# A nanobody at the edge of a β-sheet

How does a protein grip a surface that mixes exposed backbone, oily side chains and charges? Each polar group it covers gives up water and needs a new partner, while the nonpolar parts need a matching shape. This was the problem on an antibiotic biosynthesis monooxygenase from Enterobacterales, where the site spanned a strand and its neighbouring helices and loops.

Target sequence: MSEIKVVALIKAMPEHRAAVDKAVRAMVAPSRSEPGCIQYDLHEEQGHPGAFVFIERWTSEQALKEHMAMSYHDAFLAELEGKLVSLEVKKLTQL

Starting nanobody: QVQLQESGGGLVQAGGSLRLSCAVSGSDISDFIVGWYRQAPGKQREFVASIRSDGSTKYRDSVKGRFTISRDNAKNTVYLQMNSLKPEDTAVYYCNALELKPSSGVLYQLYWGQGTQVTVSS

Structure prediction before any mutation:
Amino acid sequence: MSEIKVVALIKAMPEHRAAVDKAVRAMVAPSRSEPGCIQYDLHEEQGHPGAFVFIERWTSEQALKEHMAMSYHDAFLAELEGKLVSLEVKKLTQL
Amino acid sequence: QVQLQESGGGLVQAGGSLRLSCAVSGSDISDFIVGWYRQAPGKQREFVASIRSDGSTKYRDSVKGRFTISRDNAKNTVYLQMNSLKPEDTAVYYCNALELKPSSGVLYQLYWGQGTQVTVSS
């Protein structure tokens, strides 16, 4: 089974940028500690304050499902509820 | 393609009631988190209420006890019942929906509607 690659695109409402910034940063350490996590890197889009990007690699589909089922992942989504302009999380195929 | 359409806005006197609808096309809402937001002139968009797939709800404090969010999965529609309306509730009301697709290539996606005007006269 090949690695699963994911991009997460998160754009905060302007009045919620600080709260969303804190929440996305808090995801990094626990996600990287998961046995199935190969890469979990947080970025901000150049020129777009509050537009965050995660670049992720997981060992398997099961590893990604386990990540999405973690209680801190649920808490993360709950913290973001009501604060976003957009949210999109996609699995990628390398060409 | 998922699309959200709000309806049910209008002009109402203070103390009155309105029921907003958010109809979703292009996907079944049973796994969505659906929310209502509002934006008054010159102000930032603010959260009003949300409902999750398990039926659990959240409300902005200023509307708690006056507004009720509900869902009808058979009609693929979410409602916002607004009672005891006040002039400060005047705003454009938007719905959004967070789609959860764990088996697809798009795991999460947030969609917005176009909005419906609510005007509460004193």

All structures and binding outcomes here were computed, and none came from an assay. Numbering runs sequentially along each chain, following no antibody scheme.

In the starting model, the binder's CDR3 loop made backbone hydrogen bonds with target L87, V89 and K91. Its CDR2 gathered around target E81, and its framework rested against target M13, E15 and G82. Each mutant was made from the working design, the best at that point, and compared with it.

## CDR3 along the strand, CDR2 at E81

The first mutant was S50R/Y108N. Binder S50 had hydrogen-bonded to target E81, while Y108 lay against target M68, H73, L77, L87 and V89. Predicted binding was weaker. R50 formed a salt bridge with E81, but N108 lost the helix contacts and the backbone bond to V89. That loss may have outweighed the new charge pair.

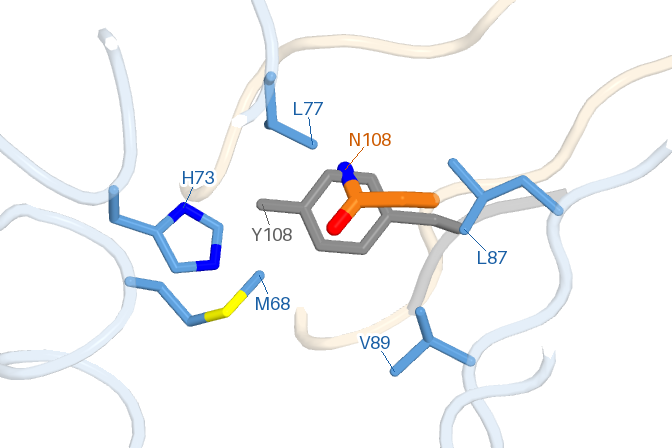
Y108N beside target M68, H73, L77, L87 and V89, with the old side chain gray, the new one orange and target residues blue. These views use one predicted model apiece and draw its polar contacts as dashes; the description keeps to bonds found in a majority of the models.

L98Y/L107F put rings in place of two binder leucines: L98, which touched target L87, and L107, which touched M68, V89 and K91. This was a far poorer predicted binder. It could not be placed reliably on the target, so crowding by either ring remained only a guess.

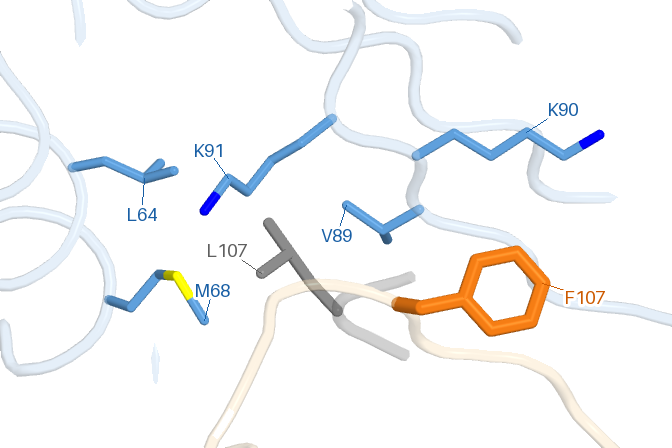
L107F with target L64, M68, V89, K90 and K91.

Y108S changed only the tyrosine that bridged the target's helices and strand. The edit was expected to reduce affinity. Serine merely grazed target L77, L87, E88 and V89, and the backbone bond disappeared. A small polar side chain probably left this oily hollow underfilled.

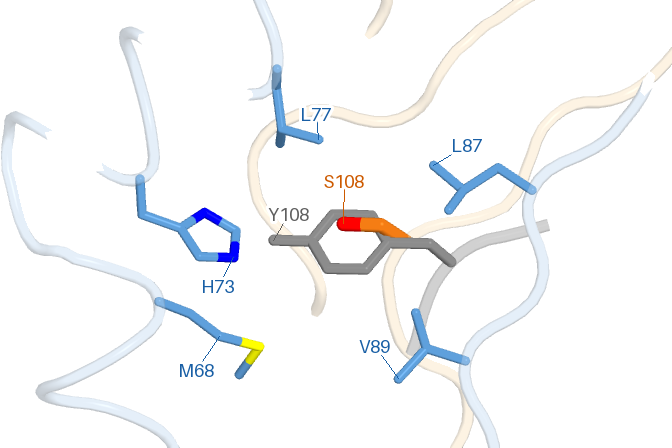
Y108S among target M68, H73, L77, L87 and V89.

L107V/Y108K altered both binder residues that lay against target M68 and bonded to the backbone of V89. The pair was predicted to be harmful. V107 touched only V89, K108 kept L77, L87 and V89, and binder G105 lost its backbone bond to target K91. The shorter, branched valine may have loosened that end of the pairing.

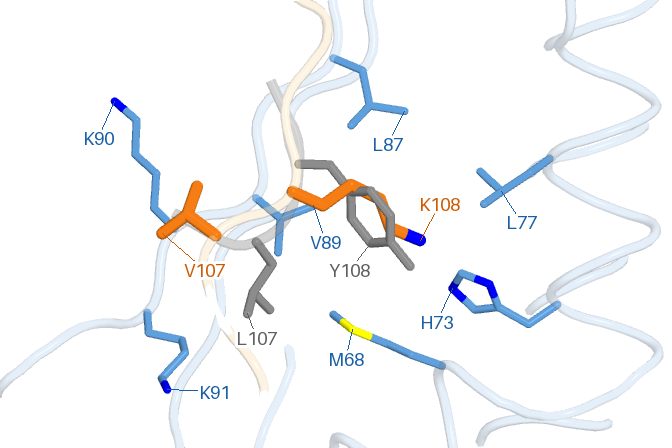
L107V/Y108K with target M68, H73, L77, L87, V89, K90 and K91.

Q109D put an acid where the binder's glutamine had rested on target E88. Predicted binding became much weaker. No dependable pose emerged, though repulsion between neighbouring carboxylates was a plausible cause.

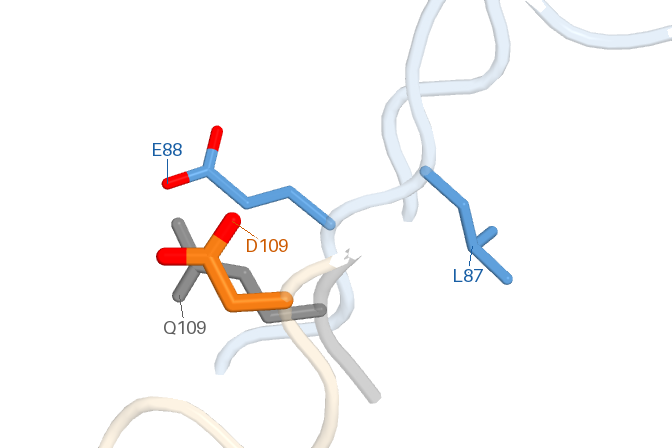
Q109D next to target L87 and E88.

Y108K then appeared alone, replacing the ring that reached target M68 and H73. It was predicted to be harmless, with no gain either, and was not kept. Lysine lost those contacts but retained L77, L87, V89 and the backbone bond, probably using its hydrocarbon stem as a nonpolar surface. This pointed to L107V as the liability in the earlier pair.

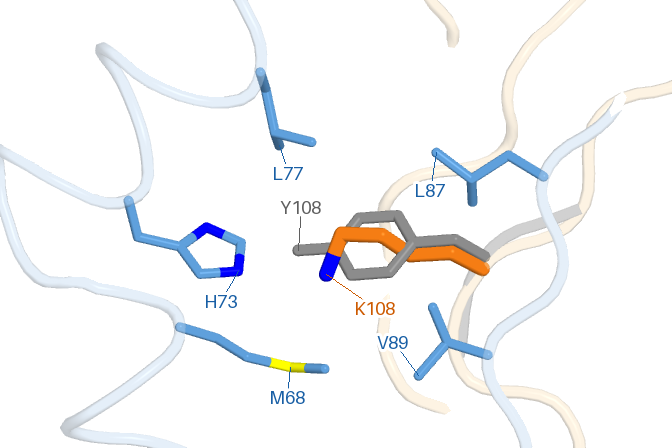
Y108K facing target M68, H73, L77, L87 and V89.

Y108W enlarged the ring in the same hollow between helices and strand. Expected affinity was about the same, and tyrosine stayed. Tryptophan touched the same target residues, so its extra surface apparently added little.

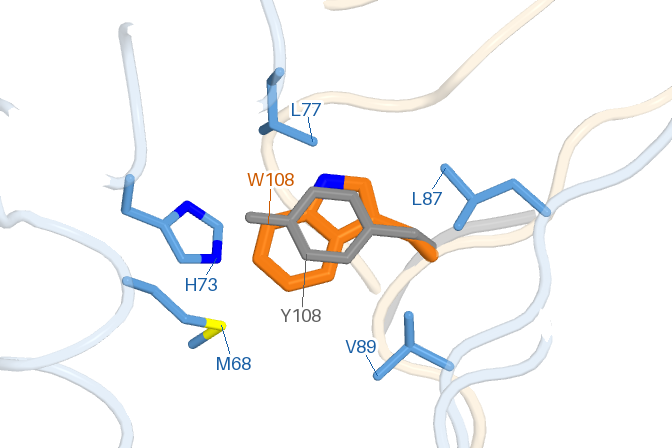
Y108W amid target M68, H73, L77, L87 and V89.

K58S/L110I changed a binder lysine paired with target E81 and a leucine lying on S86 and L87. It was expected to reduce affinity sharply. With no trustworthy structure, the cause was unresolved: removing the charge, branching the side chain next to a paired backbone, or both could have mattered.

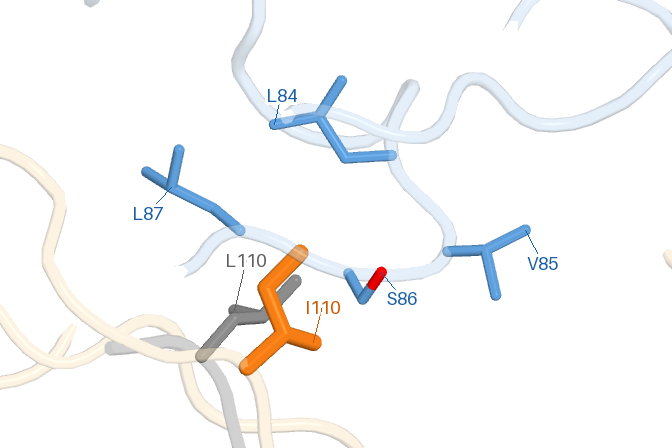
L110I alongside target L84, V85, S86 and L87.

Y108L exchanged the tyrosine touching target M68, H73, L77, L87 and V89 for a compact aliphatic residue. This mutant was a better predicted binder and became the working design. Leucine kept the backbone bond and every partner except H73, while binder L107 gained target L64. The hollow seemed to need enough hydrocarbon, aromatic or not, and leucine may have let the neighbouring residue settle more closely.

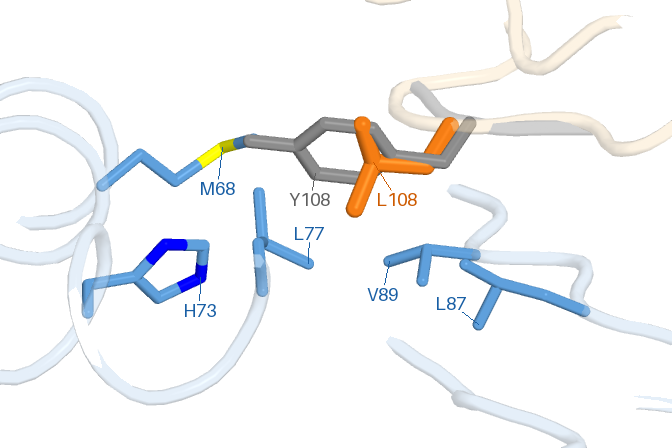
Y108L with target M68, H73, L77, L87 and V89.

## Around target K91 and E61

P102E replaced a CDR3 proline that had no lasting contact with the target. Predicted binding was stronger, and the edit was carried forward. Glutamate formed a salt bridge with target K91, although it also approached the like-charged E61. The attraction presumably outweighed the repulsion, and removing proline may also have freed the loop.

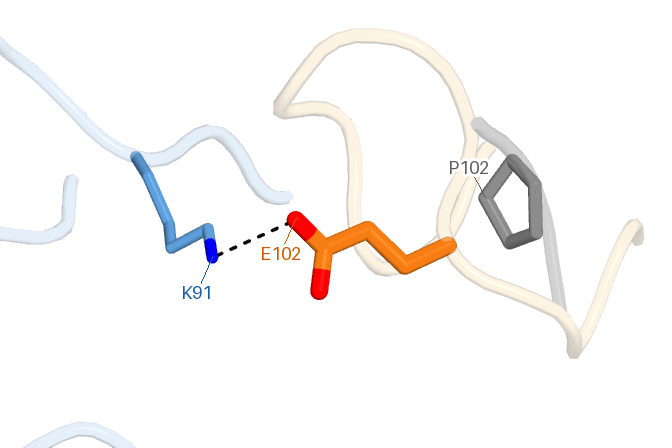
P102E near target K91.

L107Y changed the leucine now nestled among target V6, L64, M68, V89 and K91. The result was a poorer predicted binder. Tyrosine gained hydrogen bonds to target E61 and K91 but lost V6 and L64, and binder L108 lost its backbone bond to V89. The new polar bonds, which compete with water, probably failed to repay those losses.

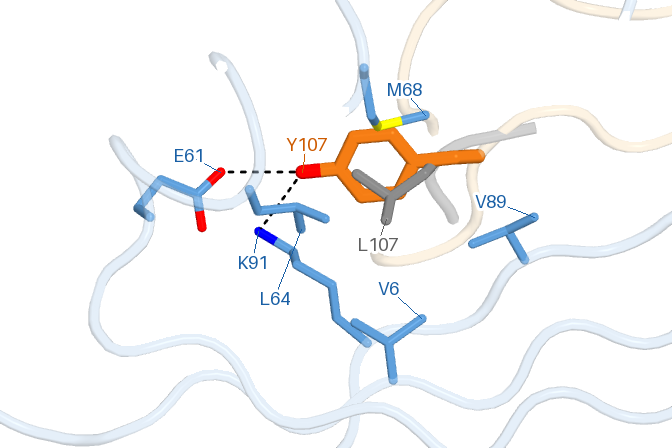
L107Y among target V6, E61, L64, M68, V89 and K91.

## From target E81 to K90

R52W/L110F replaced the binder arginine paired with target E81 and the leucine now touching L84, S86 and L87. Together they were predicted to be very harmful. W52 lay against target A78 and E81, and F110 added V85, but the salt bridges from binder positions 52 and 58 vanished, and binder W112 left target M13. Covering E81 without balancing its charge may have been costly, though neither edit was tried alone.

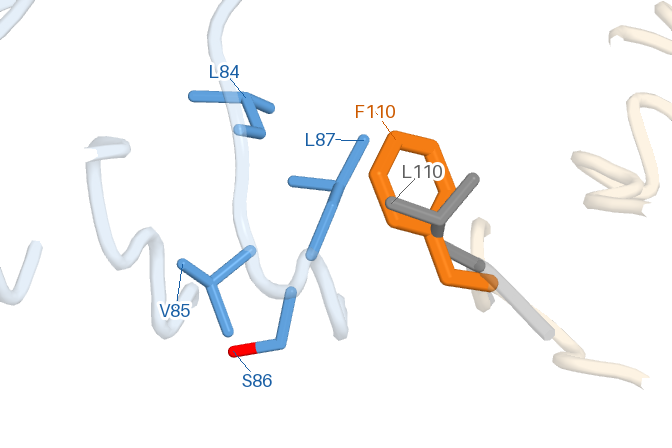
L110F against target L84, V85, S86 and L87.

S30N/Q109K changed a CDR1 serine with no consistent target partner and the glutamine on target E88. The pair was expected to enhance affinity, and both edits joined the working design. K109 added a salt bridge to E88, while N30 still made no stable contact. Charge pairing was an appealing explanation, consistent with Q109D, but the credit could not be assigned to either edit.

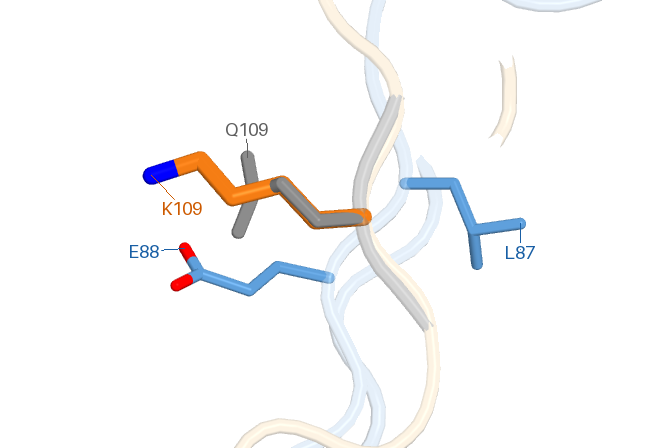
Q109K beside target L87 and E88.

L108Y/K109Q restored two starting residues, replacing the leucine on target M68, L77 and V89 and the lysine paired with E88. Predicted binding was essentially unchanged, and the working design stood. Tyrosine added target H73 and L87, while glutamine gave up the salt bridge. The contacts did not explain why undoing two adopted edits cost so little, but neither appeared indispensable.

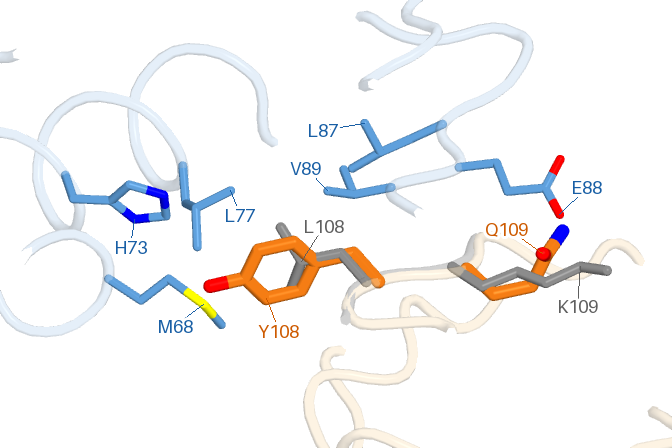
L108Y/K109Q with target M68, H73, L77, L87, E88 and V89.

K109V changed only the lysine paired with target E88. It was expected to reduce affinity. Valine still touched E88 but offered neither a charge nor a side-chain hydrogen-bond donor, which may explain why lysine or glutamine suited this position better.

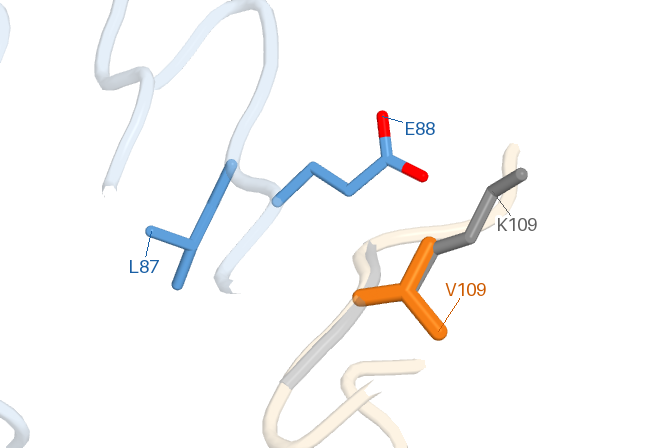
K109V next to target L87 and E88.

K58H/V106L altered a binder lysine that by now simply leaned on target E81, and a valine that brushed E88, V89 and K90. This was a poorer predicted binder. L106 settled against E88 and K90, but H58 had no regular partner and binder F47 lost target G82. Losses around E81 may have exceeded the gain along the strand.

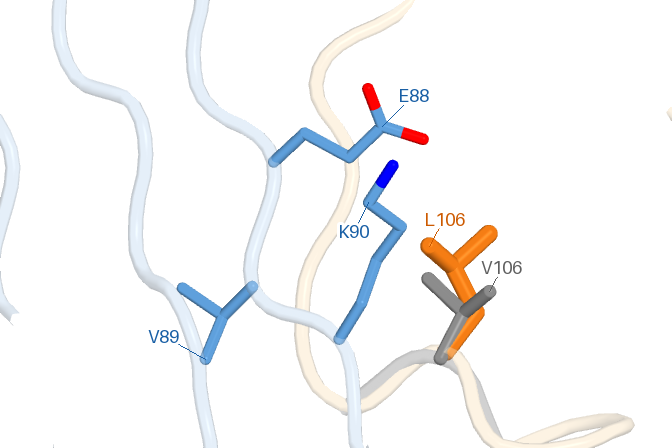
V106L with target E88, V89 and K90.

## The whole interface

The best design carried S30N/P102E/Y108L/Q109K. It was a far better predicted binder than the start, and its interface was modelled with confidence.

Final sequence: QVQLQESGGGLVQAGGSLRLSCAVSGSDINDFIVGWYRQAPGKQREFVASIRSDGSTKYRDSVKGRFTISRDNAKNTVYLQMNSLKPEDTAVYYCNALELKESSGVLLKLYWGQGTQVTVSS

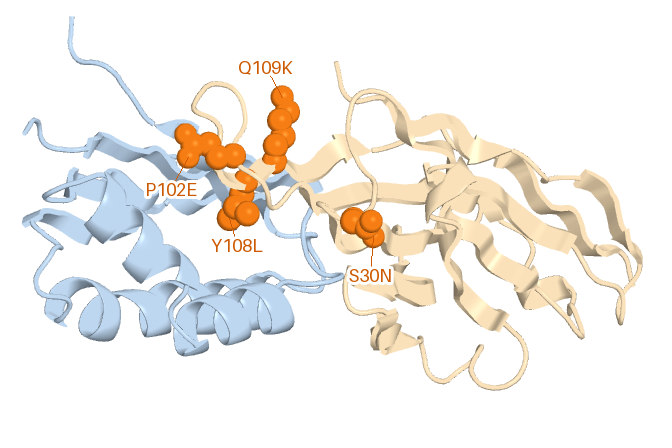
The final complex, with the target pale blue, the binder pale orange and side chains that differ from the start as orange spheres.

What did this target want? The predictions favored CDR3 backbone pairing through binder positions 105, 107, 108 and 110, with leucine at the latter three. Position 108 also tolerated tyrosine, tryptophan and lysine, all with substantial nonpolar surface. Nearby, they favored an acid at binder 102 facing target K91 and, less certainly, a base at 109 facing target E88.

They also favored keeping binder S50, R52 and K58 around target E81, and L98 on target L87, although these residues, like L110, were changed only in paired edits. Framework Y37, F47 and W112 completed the modelled interface and were never varied. The changes to avoid were small polar residues at 108, an acid or valine at 109, and shorter or aromatic replacements for L107.